# Editing a nanobody against ribosomal protein uS11

The starting design is a nanobody modelled against small ribosomal subunit protein uS11 from Prochlorococcus marinus. Every structure and binding effect here is computed, not measured.

Target: MAKPTKKTGSKKTKRNVPNGVAHIQSTFNNTIVSIADTAGEVIAWSSAGASGFKGARKGTPFAAQTAAEAAARRALEQGMRQIEVLVRGPGSGRETAIRALQVAGLEITLIRDVTPLPHNGCRRPKRRRV

Starting nanobody: QVQLVESGGGLVQAGGSLRLSCAASGRGFRIVVMGWFRQAPGKERESVAAITLGRGSTHYADSVKGRFTISRDNSKNTVYLQMNSLKPEDTAVYYCAALARKLSDSGDKSEYWGQGTQVTVSS

The predicted pose of the binder on its target:
Amino acid sequence: MAKPTKKTGSKKTKRNVPNGVAHIQSTFNNTIVSIADTAGEVIAWSSAGASGFKGARKGTPFAAQTAAEAAARRALEQGMRQIEVLVRGPGSGRETAIRALQVAGLEITLIRDVTPLPHNGCRRPKRRRV
Amino acid sequence: QVQLVESGGGLVQAGGSLRLSCAASGRGFRIVVMGWFRQAPGKERESVAAITLGRGSTHYADSVKGRFTISRDNSKNTVYLQMNSLKPEDTAVYYCAALARKLSDSGDKSEYWGQGTQVTVSS
């Protein structure tokens, strides 16, 4: 039975909803989910490997879901509530990881694909990430 | 790349203590968080504890809160897991893990894993 009554002293965490940034880095072989606070400190992370998946299974949507759930739980335990999501890479688990963050209880305020352009030489390369 | 070297595992009786160490080395990356995971036979790998290398914020699995303490020595690039009041259910392979950011402008992250060290708690 949880007994988390109302807070006794209402002087600390007074309606300050911590914001953060989740990075989803998805490849064909792995998904890494890291969640940072506004100062840039990674306060939670997980991955398909951290969840115990091996080999080709690390590249699956289910492994990505599990990784995102684990990272979100740890961020929520540290008081994080709202996040922007930056996603990169071509892996099949991108959408599943994003959904898992939301289902775990993090409020997503922005989703942006930040996959880097591989060659920033004389001209921008063609858009190969779409 | 980053290499992680673990030590400190072993056999201990219930109620006893062990201290795990994980030393990190490597160039071209900045380690942003280190932690410990464990996997018992027939179970999923689970996070045990983690510590940020910036501000030193810590996090623990509910099952180990109050018994385990993670700490760091930035001068040695080493983290420690002090495990007190050990129970047979803590028996597992413990893995050190690190999330590192490449020092380039891309901000790409990589995860690194130790080889694992066995912790066995006898009743």
């Amino acid at each position: 039975m949880a007994k988390p009554t109302k807070k006794t002293g209402s002087k600390k965490t007074k309606r300050n909803v911590p914001n953060g940034v989740a990075h989803i880095q998805s490849t064909f072989n792995n998904t890494i989910v890291s969640i940072a606070d506004t100062a840039g400190e990674v306060i939670a992370w997980s991955s398909a490997g951290a969840s115990g998946f091996k080999g080709a299974r690390k590249g699956t949507p289910f492994a990505a879901q599990t990784a995102a759930e684990a990272a979100a739980r740890r961020a929520l335990e540290q008081g994080m509530r709202q996040i922007e999501v930056l996603v990169r890479g071509p892996g099949s688990g991108r959408e599943t990881a994003i959904r898992a963050l939301q289902v775990a209880g993090l409020e997503i305020t922005l989703i942006r694909d930040v996959t880097p352009l591989p060659h920033n030489g004389c001209r921008r390369p063609k858009r190969r990430r779409v | 790349q980053v290499q992680l070297v673990e030590s400190g595992g072993g056999l201990v009786q219930a109620g006893g203590s062990l201290r795990l160490s994980c030393a990190a080395s490597g160039r071209g990356f900045r380690i942003v968080v280190m932690g410990w995971f464990r996997q018992a036979p027939g179970k999923e790998r689970e996070s045990v504890a983690a510590i940020t290398l910036g501000r030193g914020s810590t996090h623990y699995a509910d099952s180990v809160k109050g018994r385990f303490t993670i700490s760091r020595d930035n001068s040695k690039n080493t983290v420690y897991l002090q495990m007190n009041s050990l129970k047979p259910e803590d028996t597992a392979v413990y893995y050190c893990a690190a999330l590192a950011r490449k020092l380039s402008d891309s901000g790409d992250k990589s995860e690194y894993w130790g080889q694992g060290t066995q912790v066995t708690v006898s009743s």

Numbering is sequential along each chain, not by an antibody scheme. The binder's Val33, Phe37, Ala97 and Leu99 surround Trp45 on a target strand. CDR2 meets the target's Asp37, Glu41 and helical Arg74, while CDR3 reaches its Gln25, Asn30 and Arg88. Each trial edits the reference, the best design so far.

## T52S, S57Y, S106P and S110Y

Problem: Judge this variant: does predicted binding drop?

Solution: No, it climbs, and this becomes the reference. In CDR2, Ser57 had no stable contact, whereas Tyr57 lies against the target's Arg15, Val17 and Ile43 and hydrogen-bonds to its Asp37. Ser52 only grazes the target, Tyr110 has no lasting contact, and Pro106 loses a backbone hydrogen bond to target Arg88. Tyr57 is a plausible contributor, but no edit is isolated here.

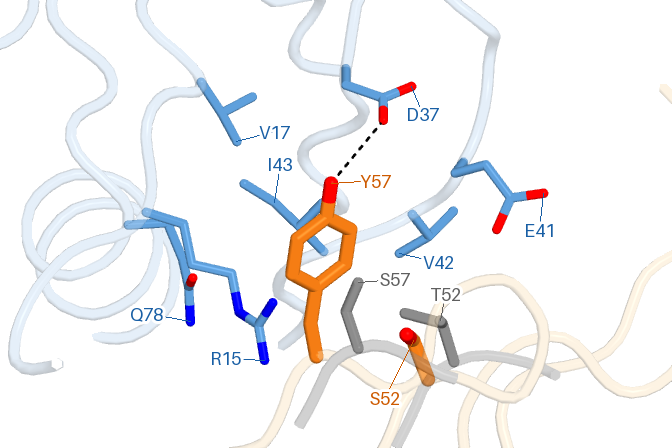
S57Y and T52S near target Arg15, Asp37 and Val42, with old side chains gray, new ones orange and target residues blue. Dashes in these pictures mark polar contacts in a single prediction; the text counts only contacts that most of the models share.

## Y57T

Problem: Would Y57T be expected to loosen the binder's grip?

Solution: Yes, the predicted grip loosens. Threonine hydrogen-bonds to target Glu41 but gives up tyrosine's packing and its bond to Asp37, suggesting that a small polar group cannot replace the broad ring.

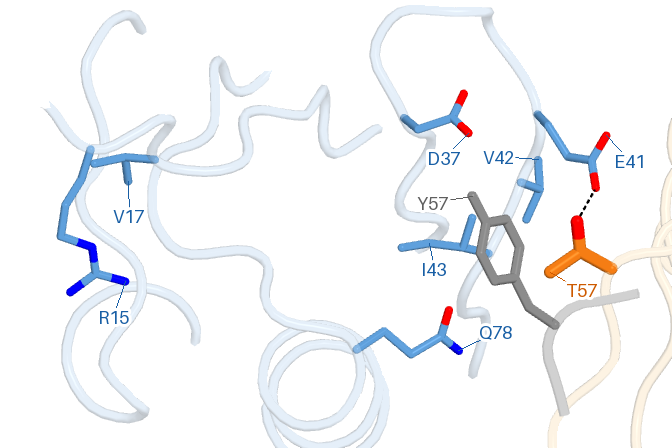
Y57T near target Arg15, Asp37 and Glu41.

## R55K

Problem: My budget covers only predicted improvements. Does R55K qualify?

Solution: It doesn't; predicted binding is about flat. Like arginine, lysine in CDR2 forms a salt bridge with target Asp37 and contacts Glu41, adding a backbone hydrogen bond to Arg15. Either positive side chain seems to suit this acidic loop. Arg55 stays.

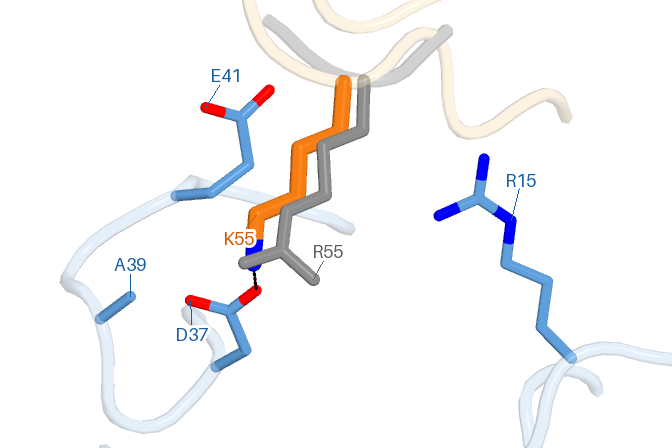
R55K beside target Asp37 and Glu41.

## G54S, Y57S, K109L and E111V

Problem: Do these edits give better predicted affinity than the reference has?

Solution: No, far poorer. The variant has no reliable pose, so its contacts are unknown. It removes the Tyr57 ring and Glu111's hydrogen bonds to target Asn30 and Ser47, but no single edit can be blamed.

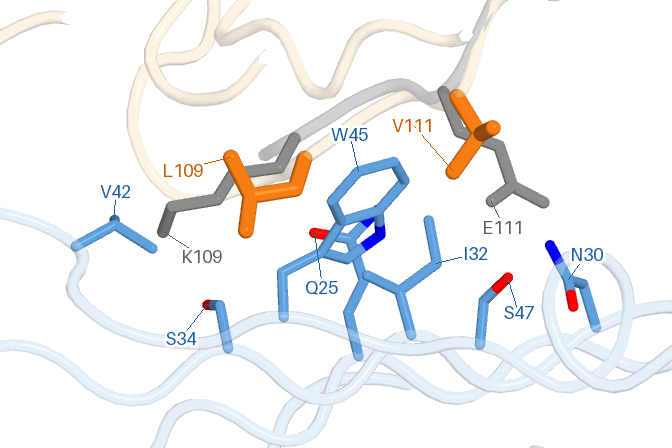
K109L and E111V laid onto the earlier pose, near target Gln25, Asn30 and Ser47.

## Y57E

Problem: Judge Y57E: does modelled binding drop?

Solution: Yes, steeply. Glutamate forms a salt bridge with target Arg15 but abandons Val17, Ile43 and Asp37. A negative charge probably fits poorly beside hydrophobic and acidic residues.

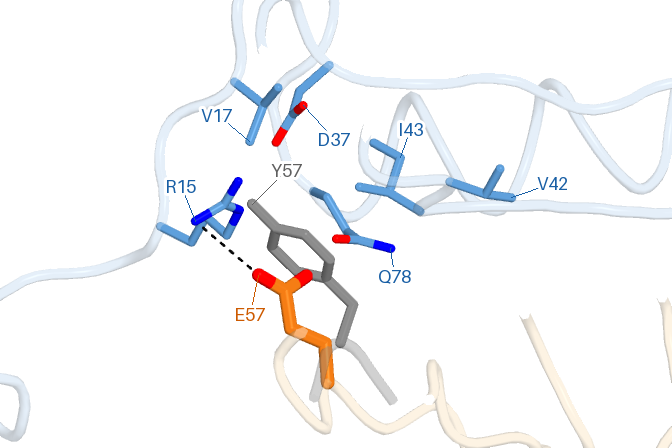
Y57E near target Arg15, Val17 and Asp37.

## Y57L and H59K

Problem: Would this pair lose grip in the model?

Solution: Yes, the predicted grip loosens greatly. Leu57 merely brushes target Ile43. Nearby in CDR2, Lys59 rests against target Gln78, losing histidine's packing and hydrogen bond with Arg74. Either change could be responsible.

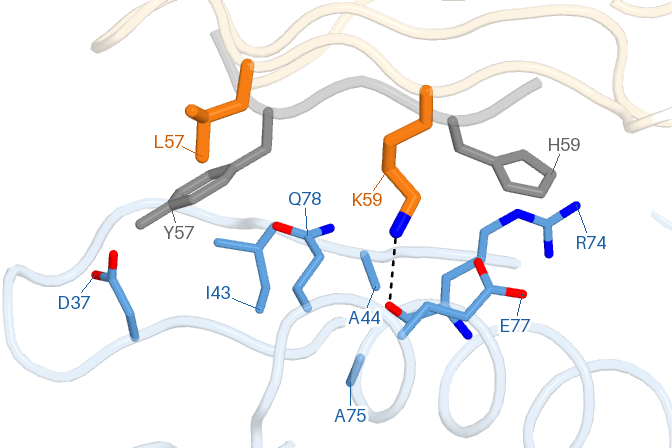
Y57L and H59K near target Ile43, Arg74 and Gln78.

## Y57S

Problem: Does Y57S qualify as a predicted improvement?

Solution: It doesn't; predicted binding goes down. Restoring the original serine erases this position's stable contacts, which supports a real contribution from tyrosine in the first trial.

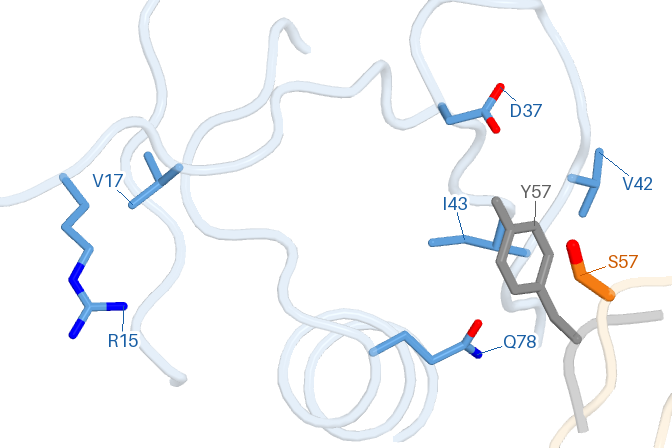
Y57S near target Arg15, Val17 and Ile43.

## G35T

Problem: Does G35T give better computed affinity than the reference has?

Solution: Yes, better, and it is carried forward. Gly35 in CDR1 had no lasting contact. Threonine hydrogen-bonds to target Trp45, and the binder's Glu111 regains packing against that ring. A small hydroxyl-bearing side chain appears to fill unused space.

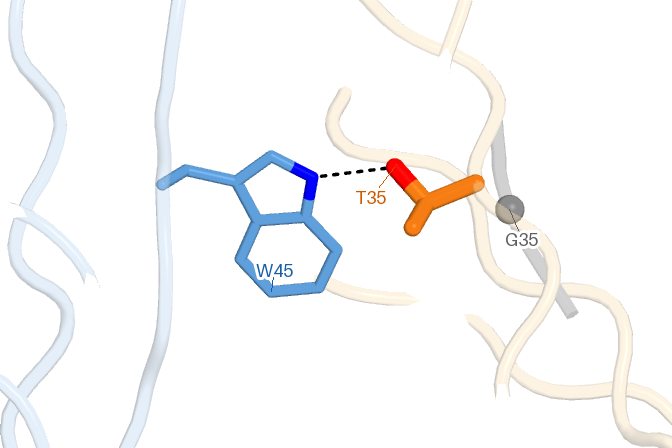
G35T beside target Trp45.

## K109L

Problem: Judge K109L: does predicted binding drop?

Solution: No, it holds roughly steady. Leucine in CDR3 keeps the backbone hydrogen bond to target Gln25. Contact with Ser34 and some neighbouring CDR3 contacts disappear at little apparent cost, so lysine's charge seems dispensable. The reference is unchanged.

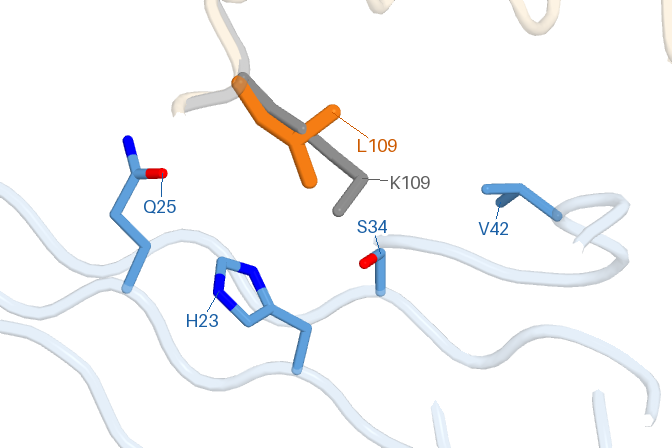
K109L near target Gln25 and Ser34.

## V32L and D108M

Problem: Would this pair be expected to lose grip?

Solution: No, the predicted grip tightens, making a new reference. In CDR3, Met108 trades aspartate's salt bridge with target Arg88 for packing against it, while still touching Gln25. In CDR1, Leu32 grazes target Val42 as valine did. Methionine may suit arginine's nonpolar stem, though the edits share the credit.

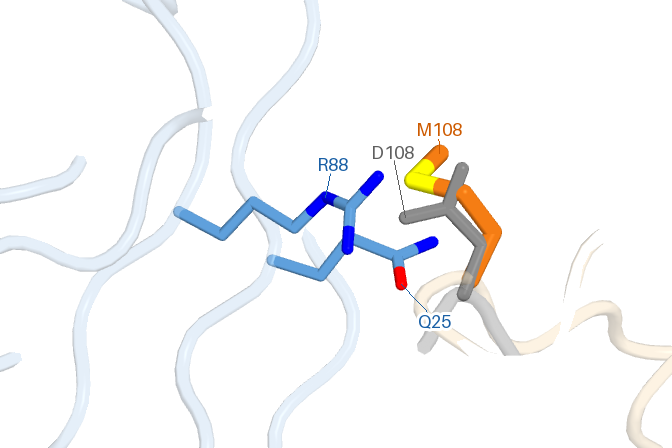
D108M beside target Gln25 and Arg88.

## T35P

Problem: Only predicted gains fit my budget. Does T35P?

Solution: It doesn't; predicted binding falls sharply. Proline still touches target Trp45 but loses the hydrogen bond, and may distort the binder's strand. The binder's Ser47 and His59 also lose packing against the target helix.

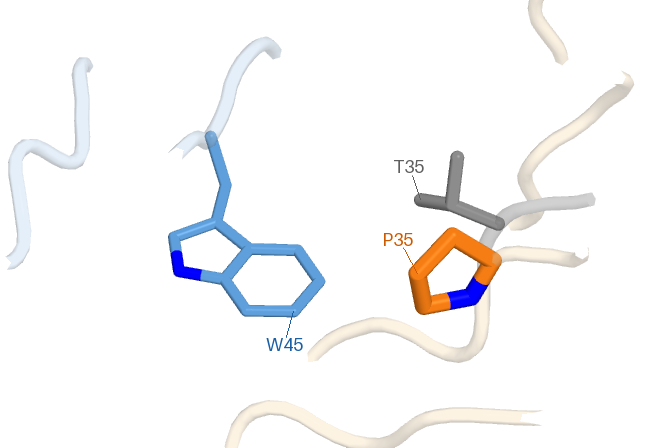
T35P beside target Trp45.

## R55K, A97Y, L99S and Y110L

Problem: Does this set improve on the reference's predicted affinity?

Solution: No, it is far poorer, and no dependable pose emerges. R55K alone was tolerated earlier, so suspicion falls on the CDR3 edits. Tyr97 might crowd target Trp45, and Ser99 might leave it uncovered, but neither is tested alone.

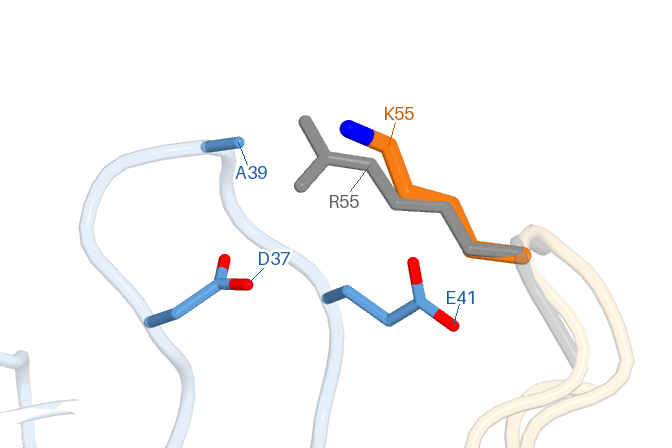
R55K laid onto the earlier pose, near target Asp37 and Glu41.

## T35Y and T58Y

Problem: Judge this pair: does computed binding drop?

Solution: Yes, heavily. Tyr35 touches target Trp45 and Arg74 and hydrogen-bonds to the Trp45 backbone, while Tyr58 in CDR2 only skims Gln78. CDR2 gains hydrogen bonds, but the binder's Ser47 and His59 lose helix packing. Bulk at position 35 may shift the fit, though Tyr58 could contribute.

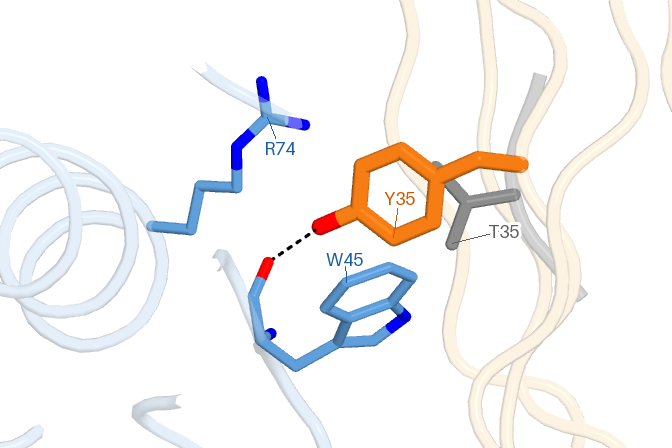
T35Y near target Trp45 and Arg74.

## G56I and Y57D

Problem: Would these CDR2 edits loosen the modelled grip?

Solution: Yes, it loosens. Tyr57, which now lies against target Arg15 and Glu41, gives way to an aspartate that forms a salt bridge with Arg15 but leaves Glu41. Ile56 finds no stable partner. Again an acid seems a poor substitute for the ring, although losing glycine's flexibility may also matter.

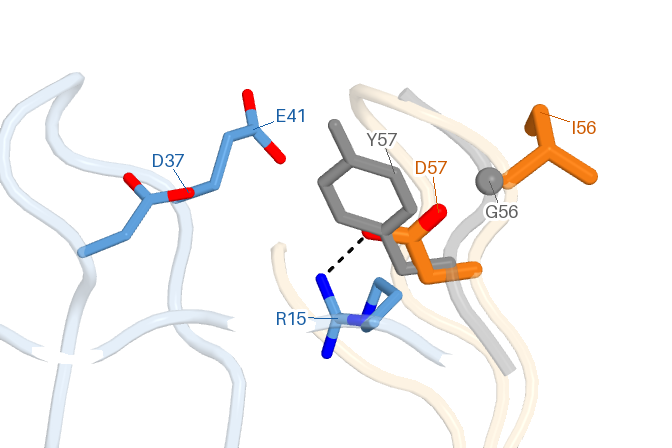
Y57D and G56I near target Arg15 and Glu41.

## L32T, S52K, R55P and G107L

Problem: Does this variant qualify as a predicted gain?

Solution: It doesn't; predicted binding plunges. No trustworthy pose remains to explain why. Proline cannot reproduce Arg55's salt bridges to target Asp37 and Glu41, and the edits also replace Ser52, which bonded to Glu41, and Gly107, whose backbone bonded to Arg88.

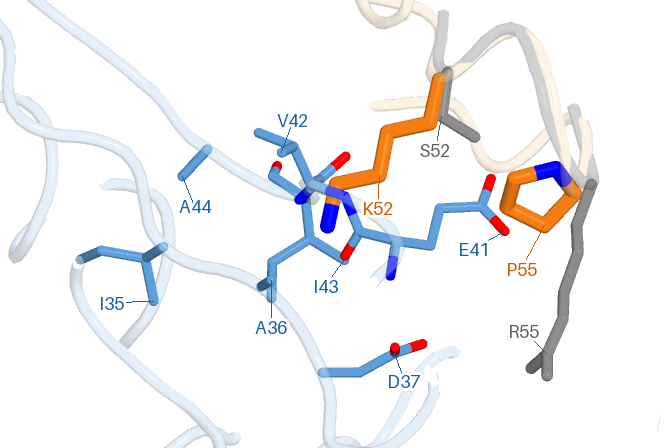
R55P and S52K laid onto the earlier pose, near target Asp37 and Glu41.

## E111Q

Problem: Does E111Q give better predicted affinity than the reference has?

Solution: No, poorer. Glutamine in CDR3 keeps contact with target Trp45 and Ser47 but loses the hydrogen bond to Asn30. The carboxylate probably serves these polar partners better than an amide does.

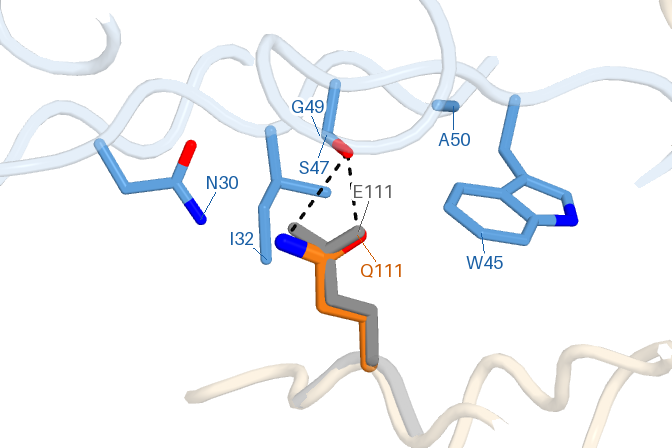
E111Q near target Asn30, Trp45 and Ser47.

## The final design and what the target wants

The best design carries V32L, G35T, T52S, S57Y, S106P, D108M and S110Y. It is predicted to bind far better than the start, with a confidently modelled interface.

Final nanobody: QVQLVESGGGLVQAGGSLRLSCAASGRGFRILVMTWFRQAPGKERESVAAISLGRGYTHYADSVKGRFTISRDNSKNTVYLQMNSLKPEDTAVYYCAALARKLSDPGMKYEYWGQGTQVTVSS

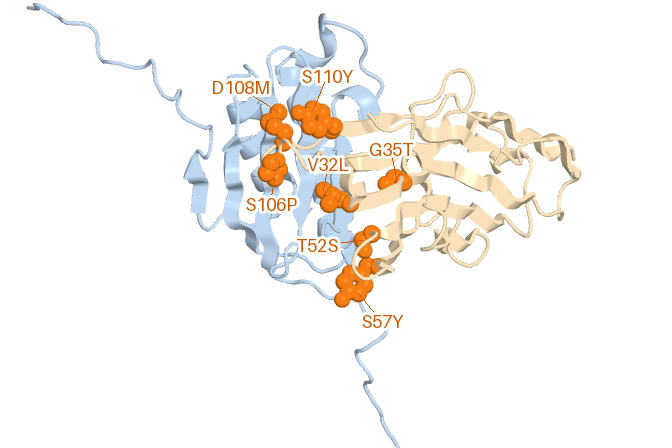
The final complex, with the target pale blue, the binder pale orange and side chains that differ from the start as orange spheres.

The predictions favor surrounding target Trp45 with the binder's nonpolar Val33, Phe37, Ala97 and Leu99, plus a small hydrogen-bonding threonine at 35. In CDR2 they favor tyrosine at 57 and arginine or lysine at 55, facing the target's acidic loop, with His59 retained against its helix. In CDR3 they favor glutamate at 111 and accept lysine or leucine at 109. Met108 against target Arg88 is promising, though never tested alone.

They disfavor small or acidic residues at 57, even when a salt bridge forms, as well as proline at 35 and glutamine at 111. With less certainty, they also argue against bulky side chains at 35 and 97, where the binder sits close to target Trp45.